Engineer: The target is an MBL fold metallo-hydrolase from Bacteroidota, possibly a single domain of it.

Target sequence: MVHSLKNDSIGNFRVIETPGHSAGHISLFRERDGVLIIGDAATNMNLLTTVPGLGLPPKIFTSDQQQNIRSLQKLAGLNPSMICFGHGPVMRNTDRKFEQFAAKCVSWFNS

Starting nanobody: QVQLVESGGGSVQPGESLRLSCQASGRTFSNSVMAWYRQAPGKQRELVARIGTLGNPTYGDSAWGRFTISRDNTRNTVYLQMTSLNVEDTAVYYCNGLFLGGSPTTASADYWGRGTQVTVSS

Modelled complex:
Amino acid sequence: MVHSLKNDSIGNFRVIETPGHSAGHISLFRERDGVLIIGDAATNMNLLTTVPGLGLPPKIFTSDQQQNIRSLQKLAGLNPSMICFGHGPVMRNTDRKFEQFAAKCVSWFNS
Amino acid sequence: QVQLVESGGGSVQPGESLRLSCQASGRTFSNSVMAWYRQAPGKQRELVARIGTLGNPTYGDSAWGRFTISRDNTRNTVYLQMTSLNVEDTAVYYCNGLFLGGSPTTASADYWGRGTQVTVSS
């Protein structure tokens, strides 16, 4: 007997496909309060120095950086209120901090 | 290039309701984070409400419980339904839109409307 999860929901969370770090990467978004479980699409800690702060995971561990940056744009559009990371502390998304970060990543990649 | 055009402002009495509209053109509206801000004379501009691409809203302290933001992607329009208005709600209301990029050649950018006046007086 094989059970599978729907790609677009898990209980109270909506599944958001966010490929880039890995081909099958997903994030989870709870619509009622704007909580985003981002996975490894971004970090809130430098993995080498442990200094807190929004960043991209190291390039050597990301299979498709261009796709990851596109996924970050999709996540920025969700208007998240709070973001939970696999690495680093939970972040409240005040003053569109996450949207600004996502825009910087696009600008950096295109320059 | 995006144009944002507000409408629906005007003068009302305390306790009445008003609906503001903001119509967008120039880029894909469904790929935007839309918002209403307001500025009263002598005050700093403040967030009233914001709405994401999937309809998740957030509200500023002044709007919570009284105002509702919504969007209609088929009409490229965001709305602000205001109820239980009082004199402290008198301000110029501005439409704001963050239109997301998502390709190497298209940057995310913020756009602002020119504003619409809301006046609440007895």
């Amino acid at each position: 007997m094989v059970h599978s999860l729907k790609n677009d929901s898990i209980g109270n969370f909506r599944v958001i496909e966010t490929p880039g770090h890995s081909a099958g990467h997903i994030s989870l978004f709870r619509e009622r309060d704007g909580v985003l479980i981002i996975g490894d699409a971004a970090t809130n800690m430098n993995l080498l120095t442990t200094v807190p702060g929004l960043g991209l995971p190291p390039k050597i561990f990301t299979s498709d950086q261009q796709q990851n940056i596109r996924s970050l744009q999709k996540l920025a559009g969700l208007n998240p209120s709070m973001i939970c990371f696999g690495h680093g502390p939970v972040m409240r998304n005040t003053d569109r901090k996450f949207e600004q970060f996502a825009a910087k990543c696009v600008s950096w990649f295109n320059s | 290039q995006v144009q944002l055009v507000e409408s629906g402002g005007g003068s009302v009495q305390p306790g009445e309701s008003l609906r503001l509209s903001c119509q967008a053109s120039g880029r894909t509206f469904s790929n935007s984070v839309m918002a209403w801000y307001r500025q009263a004379p002598g005050k700093q501009r403040e967030l009233v409400a914001r709405i994401g691409t999937l309809g998740n809203p957030t509200y500023g302290d002044s709007a919570w419980g009284r105002f509702t933001i919504s969007r209609d992607n088929t009409r490229n329009t965001v709305y602000l339904q205001m109820t239980s208005l009082n004199v402290e709600d008198t301000a110029v209301y501005y439409c704001n839109g963050l239109f997301l990029g998502g390709s190497p050649t298209t940057a995310s950018a913020d756009y602002w409307g020119r504003g619409t006046q809301v006046t609440v007086s007895s």

Where does the binder sit?

Analyst: Against target helices carrying Q73, G77 and E99, neighbouring strands with R14 and F29, and loops with N79 and R96, mostly through CDR2 and CDR3. Numbering is sequential along each chain, with no antibody scheme. All structures and binding outcomes here are computed predictions, not measurements.

Engineer: Suppose N56H is introduced into the binder. What happens to binding?

Analyst: It likely improves, making this mutant the current lead. In CDR2, N56 rests against target F29 and hydrogen-bonds to N79. Histidine keeps both partners, packs against D33 and G34, and hydrogen-bonds to S81 and the backbones of E31 and G34. Its polar ring seems to suit the site by combining packing with hydrogen bonding.

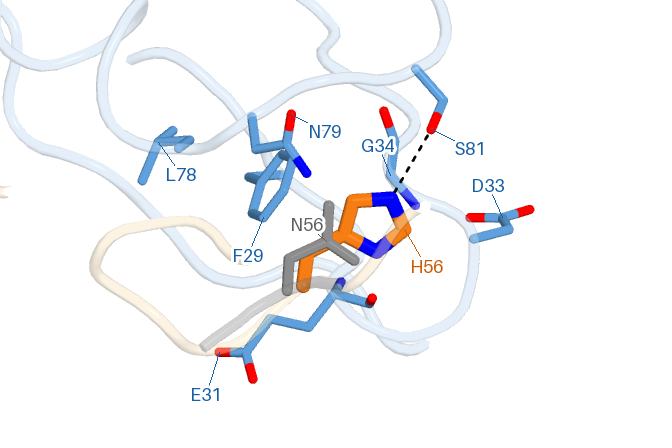
N56H, with the old side chain gray, the new one orange, and target residues including F29, E31, G34 and S81 blue. Here and below, any dashes link polar atoms that lie close in one sampled model; the description keeps to bonds found in a majority of the models.

Engineer: In the model, does P104I tighten or loosen the complex?

Analyst: Neither, so the current lead stays. In CDR3, proline touches target Q66, I69 and R70. Isoleucine trades R70 for F109 and makes a backbone hydrogen bond to target N110, apparently an even exchange.

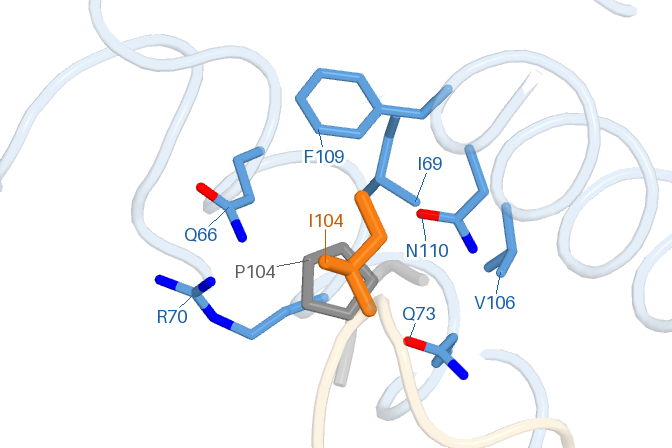
P104I beside target Q66, I69, R70, F109 and N110.

Engineer: Does R50H+T53H+L98Y retain, exceed or fall short of the current lead's binding?

Analyst: It is predicted to fall far short. Binder position 50 loses its packing against target N79, position 53 keeps only its backbone hydrogen bond to target G77, and Y98 merely grazes target E99, where leucine packs. The rings may fit poorly, but no single change can be blamed.

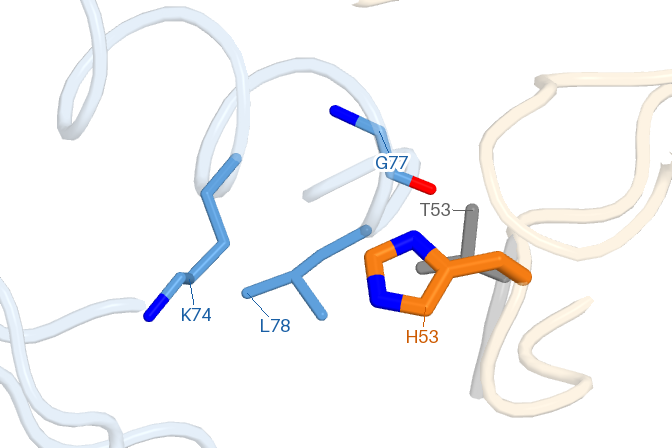
T53H beside target K74, G77 and L78.

Engineer: I need a binder at least as good as the current lead. Does I51H+G52A+T106S clear that bar?

Analyst: No, it misses by a wide predicted margin. The original residues only brush the target, I51 and G52 around N79, and T106 at Q73 and V106. The mutant cannot be placed reliably, so there are no new contacts to explain the loss.

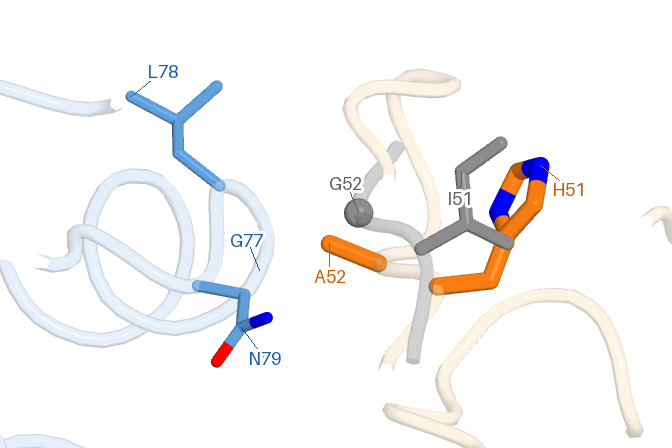
G52A and I51H near target G77, L78 and N79.

Engineer: What would L100I do to binding?

Analyst: It would likely improve it, and the change joins the current lead. Leucine in CDR3 lies against target G77, while isoleucine reaches Q73 as well. Branching closer to the backbone may fit this helix face better.

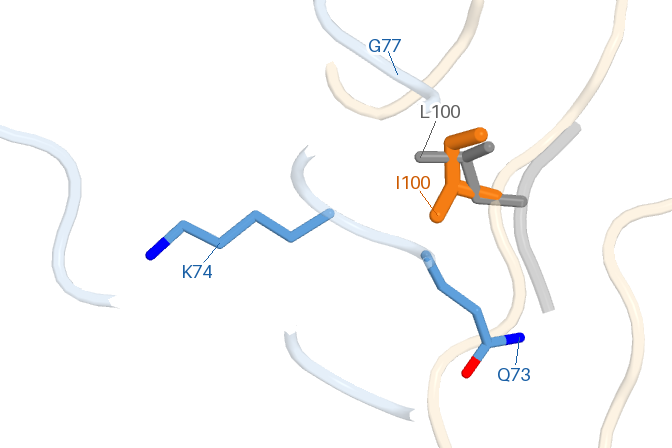
L100I against target Q73, K74 and G77.

Engineer: With I100 in place, does P104I tighten or loosen the modelled complex?

Analyst: Again neither, and proline stays. Isoleucine keeps the contacts with target Q66, I69 and F109, adding V106 and a backbone hydrogen bond to N110. Binder T105 loses its packing on that same N110, which may offset the gain.

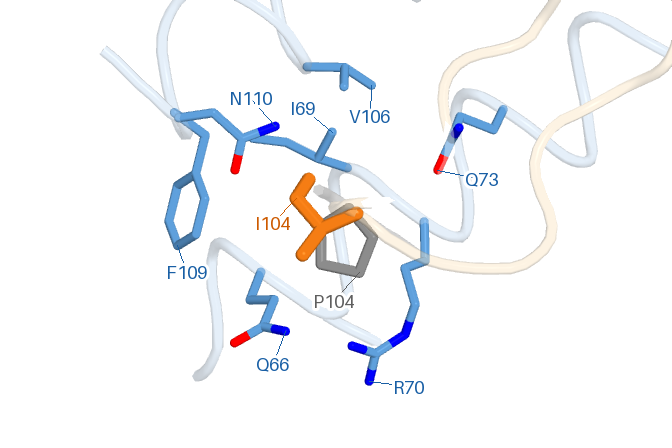
P104I among target Q66, I69, V106, F109 and N110.

Engineer: Does L54D exceed the current lead, equal it or fall short?

Analyst: It falls short in the prediction. Leucine packs against target R14 and L78. Aspartate keeps L78 and forms a salt bridge with R14, but sits near the negative charge of target E31, while binder H56 loses its hydrogen bond to target G34. Those costs plausibly outweigh the bridge.

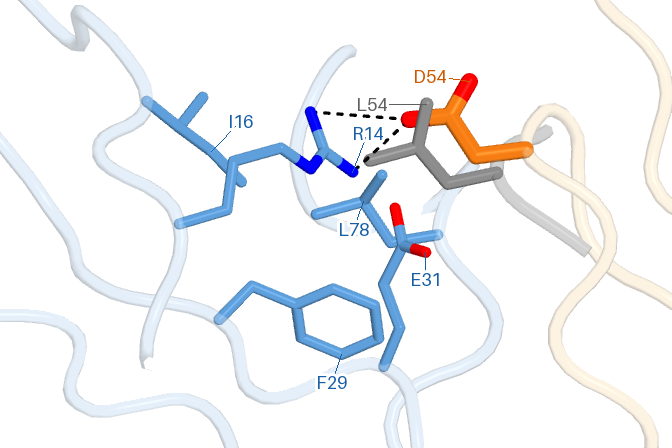
L54D near target R14, E31 and L78.

Engineer: Is G52D at least as good as the current lead?

Analyst: No, it is predicted to be far worse. Glycine lightly touches target G77, L78 and N79, and the mutant has no dependable placement. Since the mutant containing G52A fares similarly, there may be no room for a side chain here.

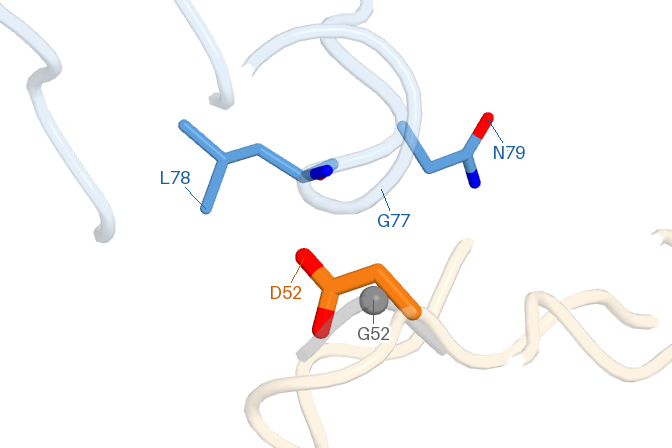
G52D beside target G77, L78 and N79.

Engineer: Suppose the binder carries I51Q+T53I+S103G. How does binding respond?

Analyst: It probably weakens. Q51 gives up a faint contact with target N79. I53 keeps its packing and backbone hydrogen bond with target G77, but lacks the hydroxyl that threonine also bonds with. G103 gains a backbone hydrogen bond to target Q73, while binder H56 loses its bond to target G34. The individual effects cannot be separated.

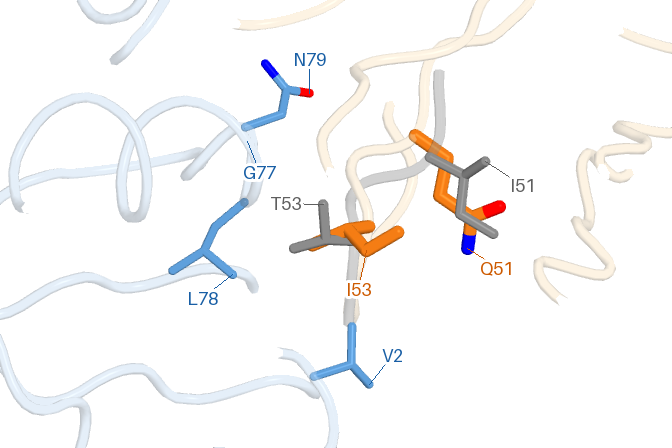
T53I and I51Q with target G77, L78 and N79.

Engineer: Is the computed complex tighter or looser with H56W?

Analyst: Much looser, with no trustworthy binding arrangement. Histidine fits among target F29, D33 and G34 and bonds to the surrounding polar groups. Tryptophan is presumably too bulky to reproduce that network.

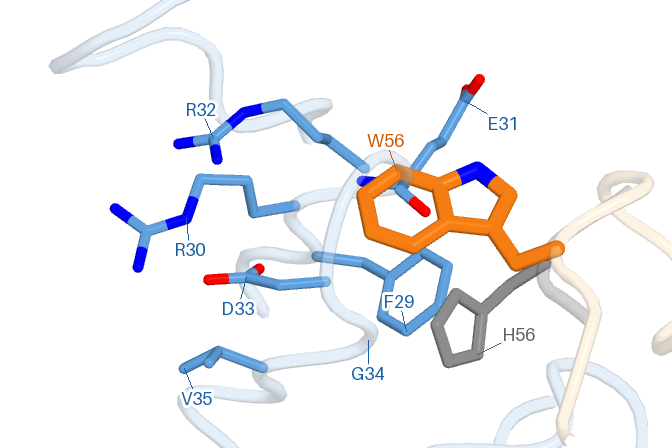
H56W overlaid on the current lead's pose, with target F29, E31, D33 and G34.

Engineer: Does T53I+G101P+P104I retain, exceed or fall short of the current lead's binding?

Analyst: It is predicted to exceed it, and all three changes are carried forward. P101 makes a backbone hydrogen bond to target Q73, which glycine only skims, and may stiffen CDR3. I104 adds target R70 and V106 to proline's contacts, plus a backbone bond to N110, and I53 still holds target G77. P104I alone is neutral, so the gain seems to need one or both of its companions.

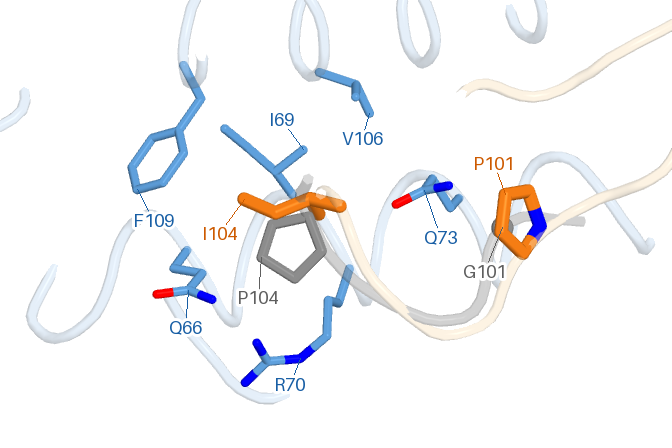
P104I and G101P with target Q66, I69, R70, Q73, V106 and F109.

Engineer: Does R50S+T58R+D110G meet the bar set by the current lead?

Analyst: No, its predicted binding is far weaker. T58 hydrogen-bonds to target N79, and arginine adds further bonds and a salt bridge to target E99. However, S50 loses the packing against target N79 and R96, and G110 loses the salt bridge to R96. Those losses may dominate, despite all the new contacts.

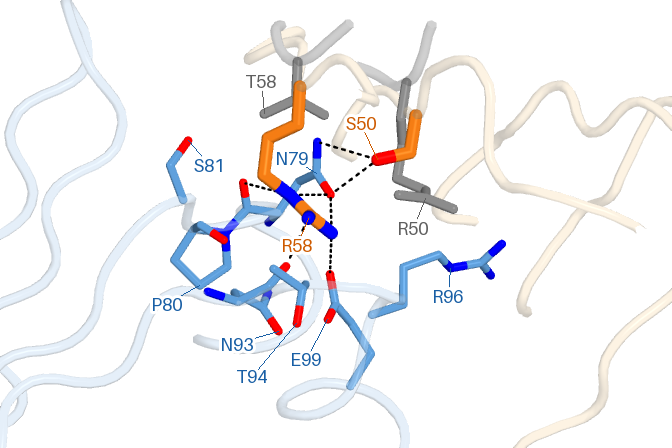
T58R and R50S near target N79, S81, R96 and E99.

Engineer: What would happen to binding with I53L+H56A+P101L?

Analyst: It would probably weaken. L53 stops packing against target G77, and L101 loses the bond to target Q73. A56 keeps target F29 and N79 but gives up E31, D33, G34 and S81. Each position loses something, so any of them could contribute.

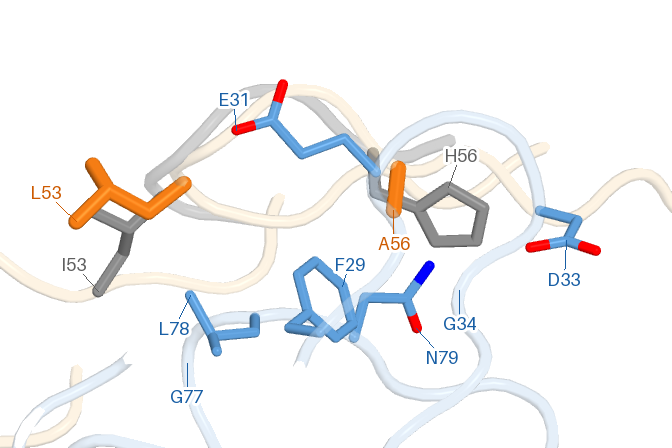
H56A and I53L with target F29, E31, D33, G34, G77 and N79.

Engineer: In the model, does D110K tighten or loosen the complex?

Analyst: It loosens it. Binder D110 in CDR3 forms a salt bridge with target R96, and lysine puts a positive charge there instead. Turning attraction into repulsion is the likely cause.

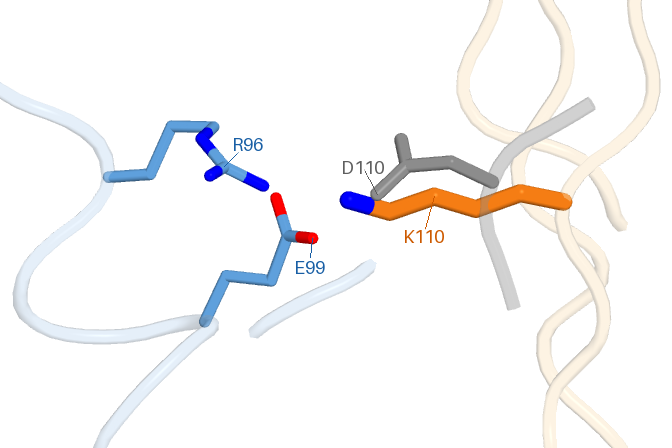
D110K near target R96 and E99.

Engineer: Does P57V keep, beat or trail the current lead's binding?

Analyst: It keeps about the same predicted binding and is not adopted. Proline and valine alike make only glancing contact with target N79. Extra packing by binder H56 and I100 brings no evident benefit.

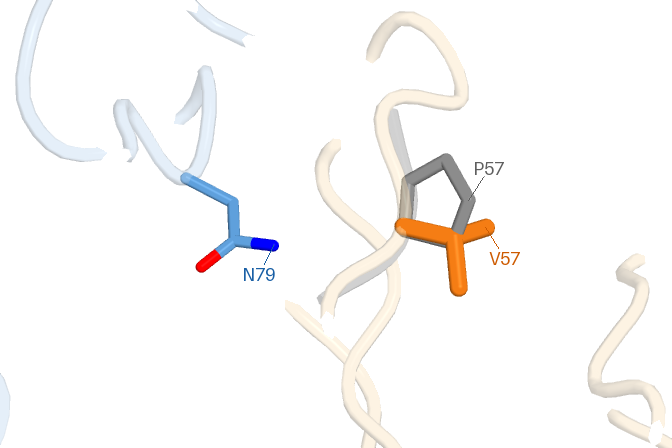
P57V beside target N79.

Engineer: I need to match the current lead at least. Does N96G manage that?

Analyst: No, it is expected to fall short. Binder N96 scarcely touches target R96, and glycine has no stable target contact. So small a difference does not explain the result, though glycine might loosen the base of CDR3.

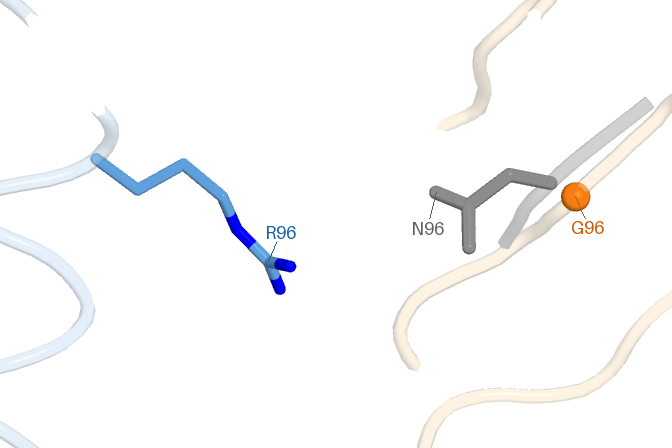
Binder N96G near target R96.

Engineer: Which design is best overall?

Analyst: The one carrying T53I+N56H+L100I+G101P+P104I. It is predicted to bind far better than the starting nanobody, with a confidently modelled interface.

Final sequence: QVQLVESGGGSVQPGESLRLSCQASGRTFSNSVMAWYRQAPGKQRELVARIGILGHPTYGDSAWGRFTISRDNTRNTVYLQMTSLNVEDTAVYYCNGLFIPGSITTASADYWGRGTQVTVSS

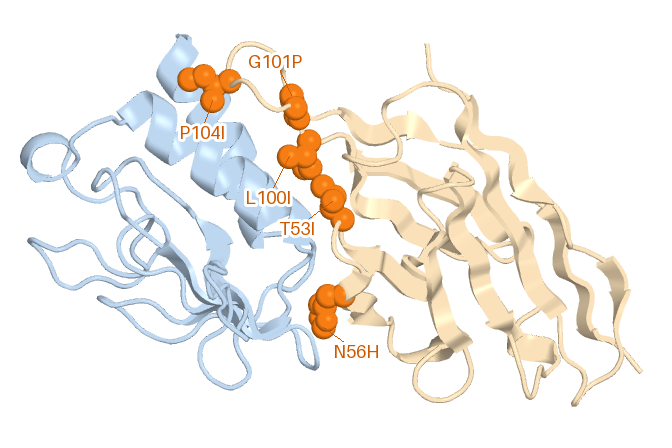
The whole final complex, with the target pale blue, the binder pale orange and side chains that differ from the start as orange spheres.

Engineer: What does this target want from a binder?

Analyst: In CDR2, the predictions favor histidine at 56, packing and hydrogen-bonding around target F29, G34 and S81, and leucine at 54 against target R14 and L78. Binder position 53 holds target G77 through its backbone, with beta-branched threonine or isoleucine adding packing. Binder R50 spans target N79 and R96, although it is never changed alone.

In CDR3, they favor isoleucine at 100 against target Q73, a negative charge at 110 facing target R96, and asparagine over glycine at binder position 96. Binder P101 and I104 engage the target's helices, but are favored only as a combination with I53.

The predictions argue against replacing binder G52, or placing an acid at 54, a bulky ring at 56 or a positive charge at 110.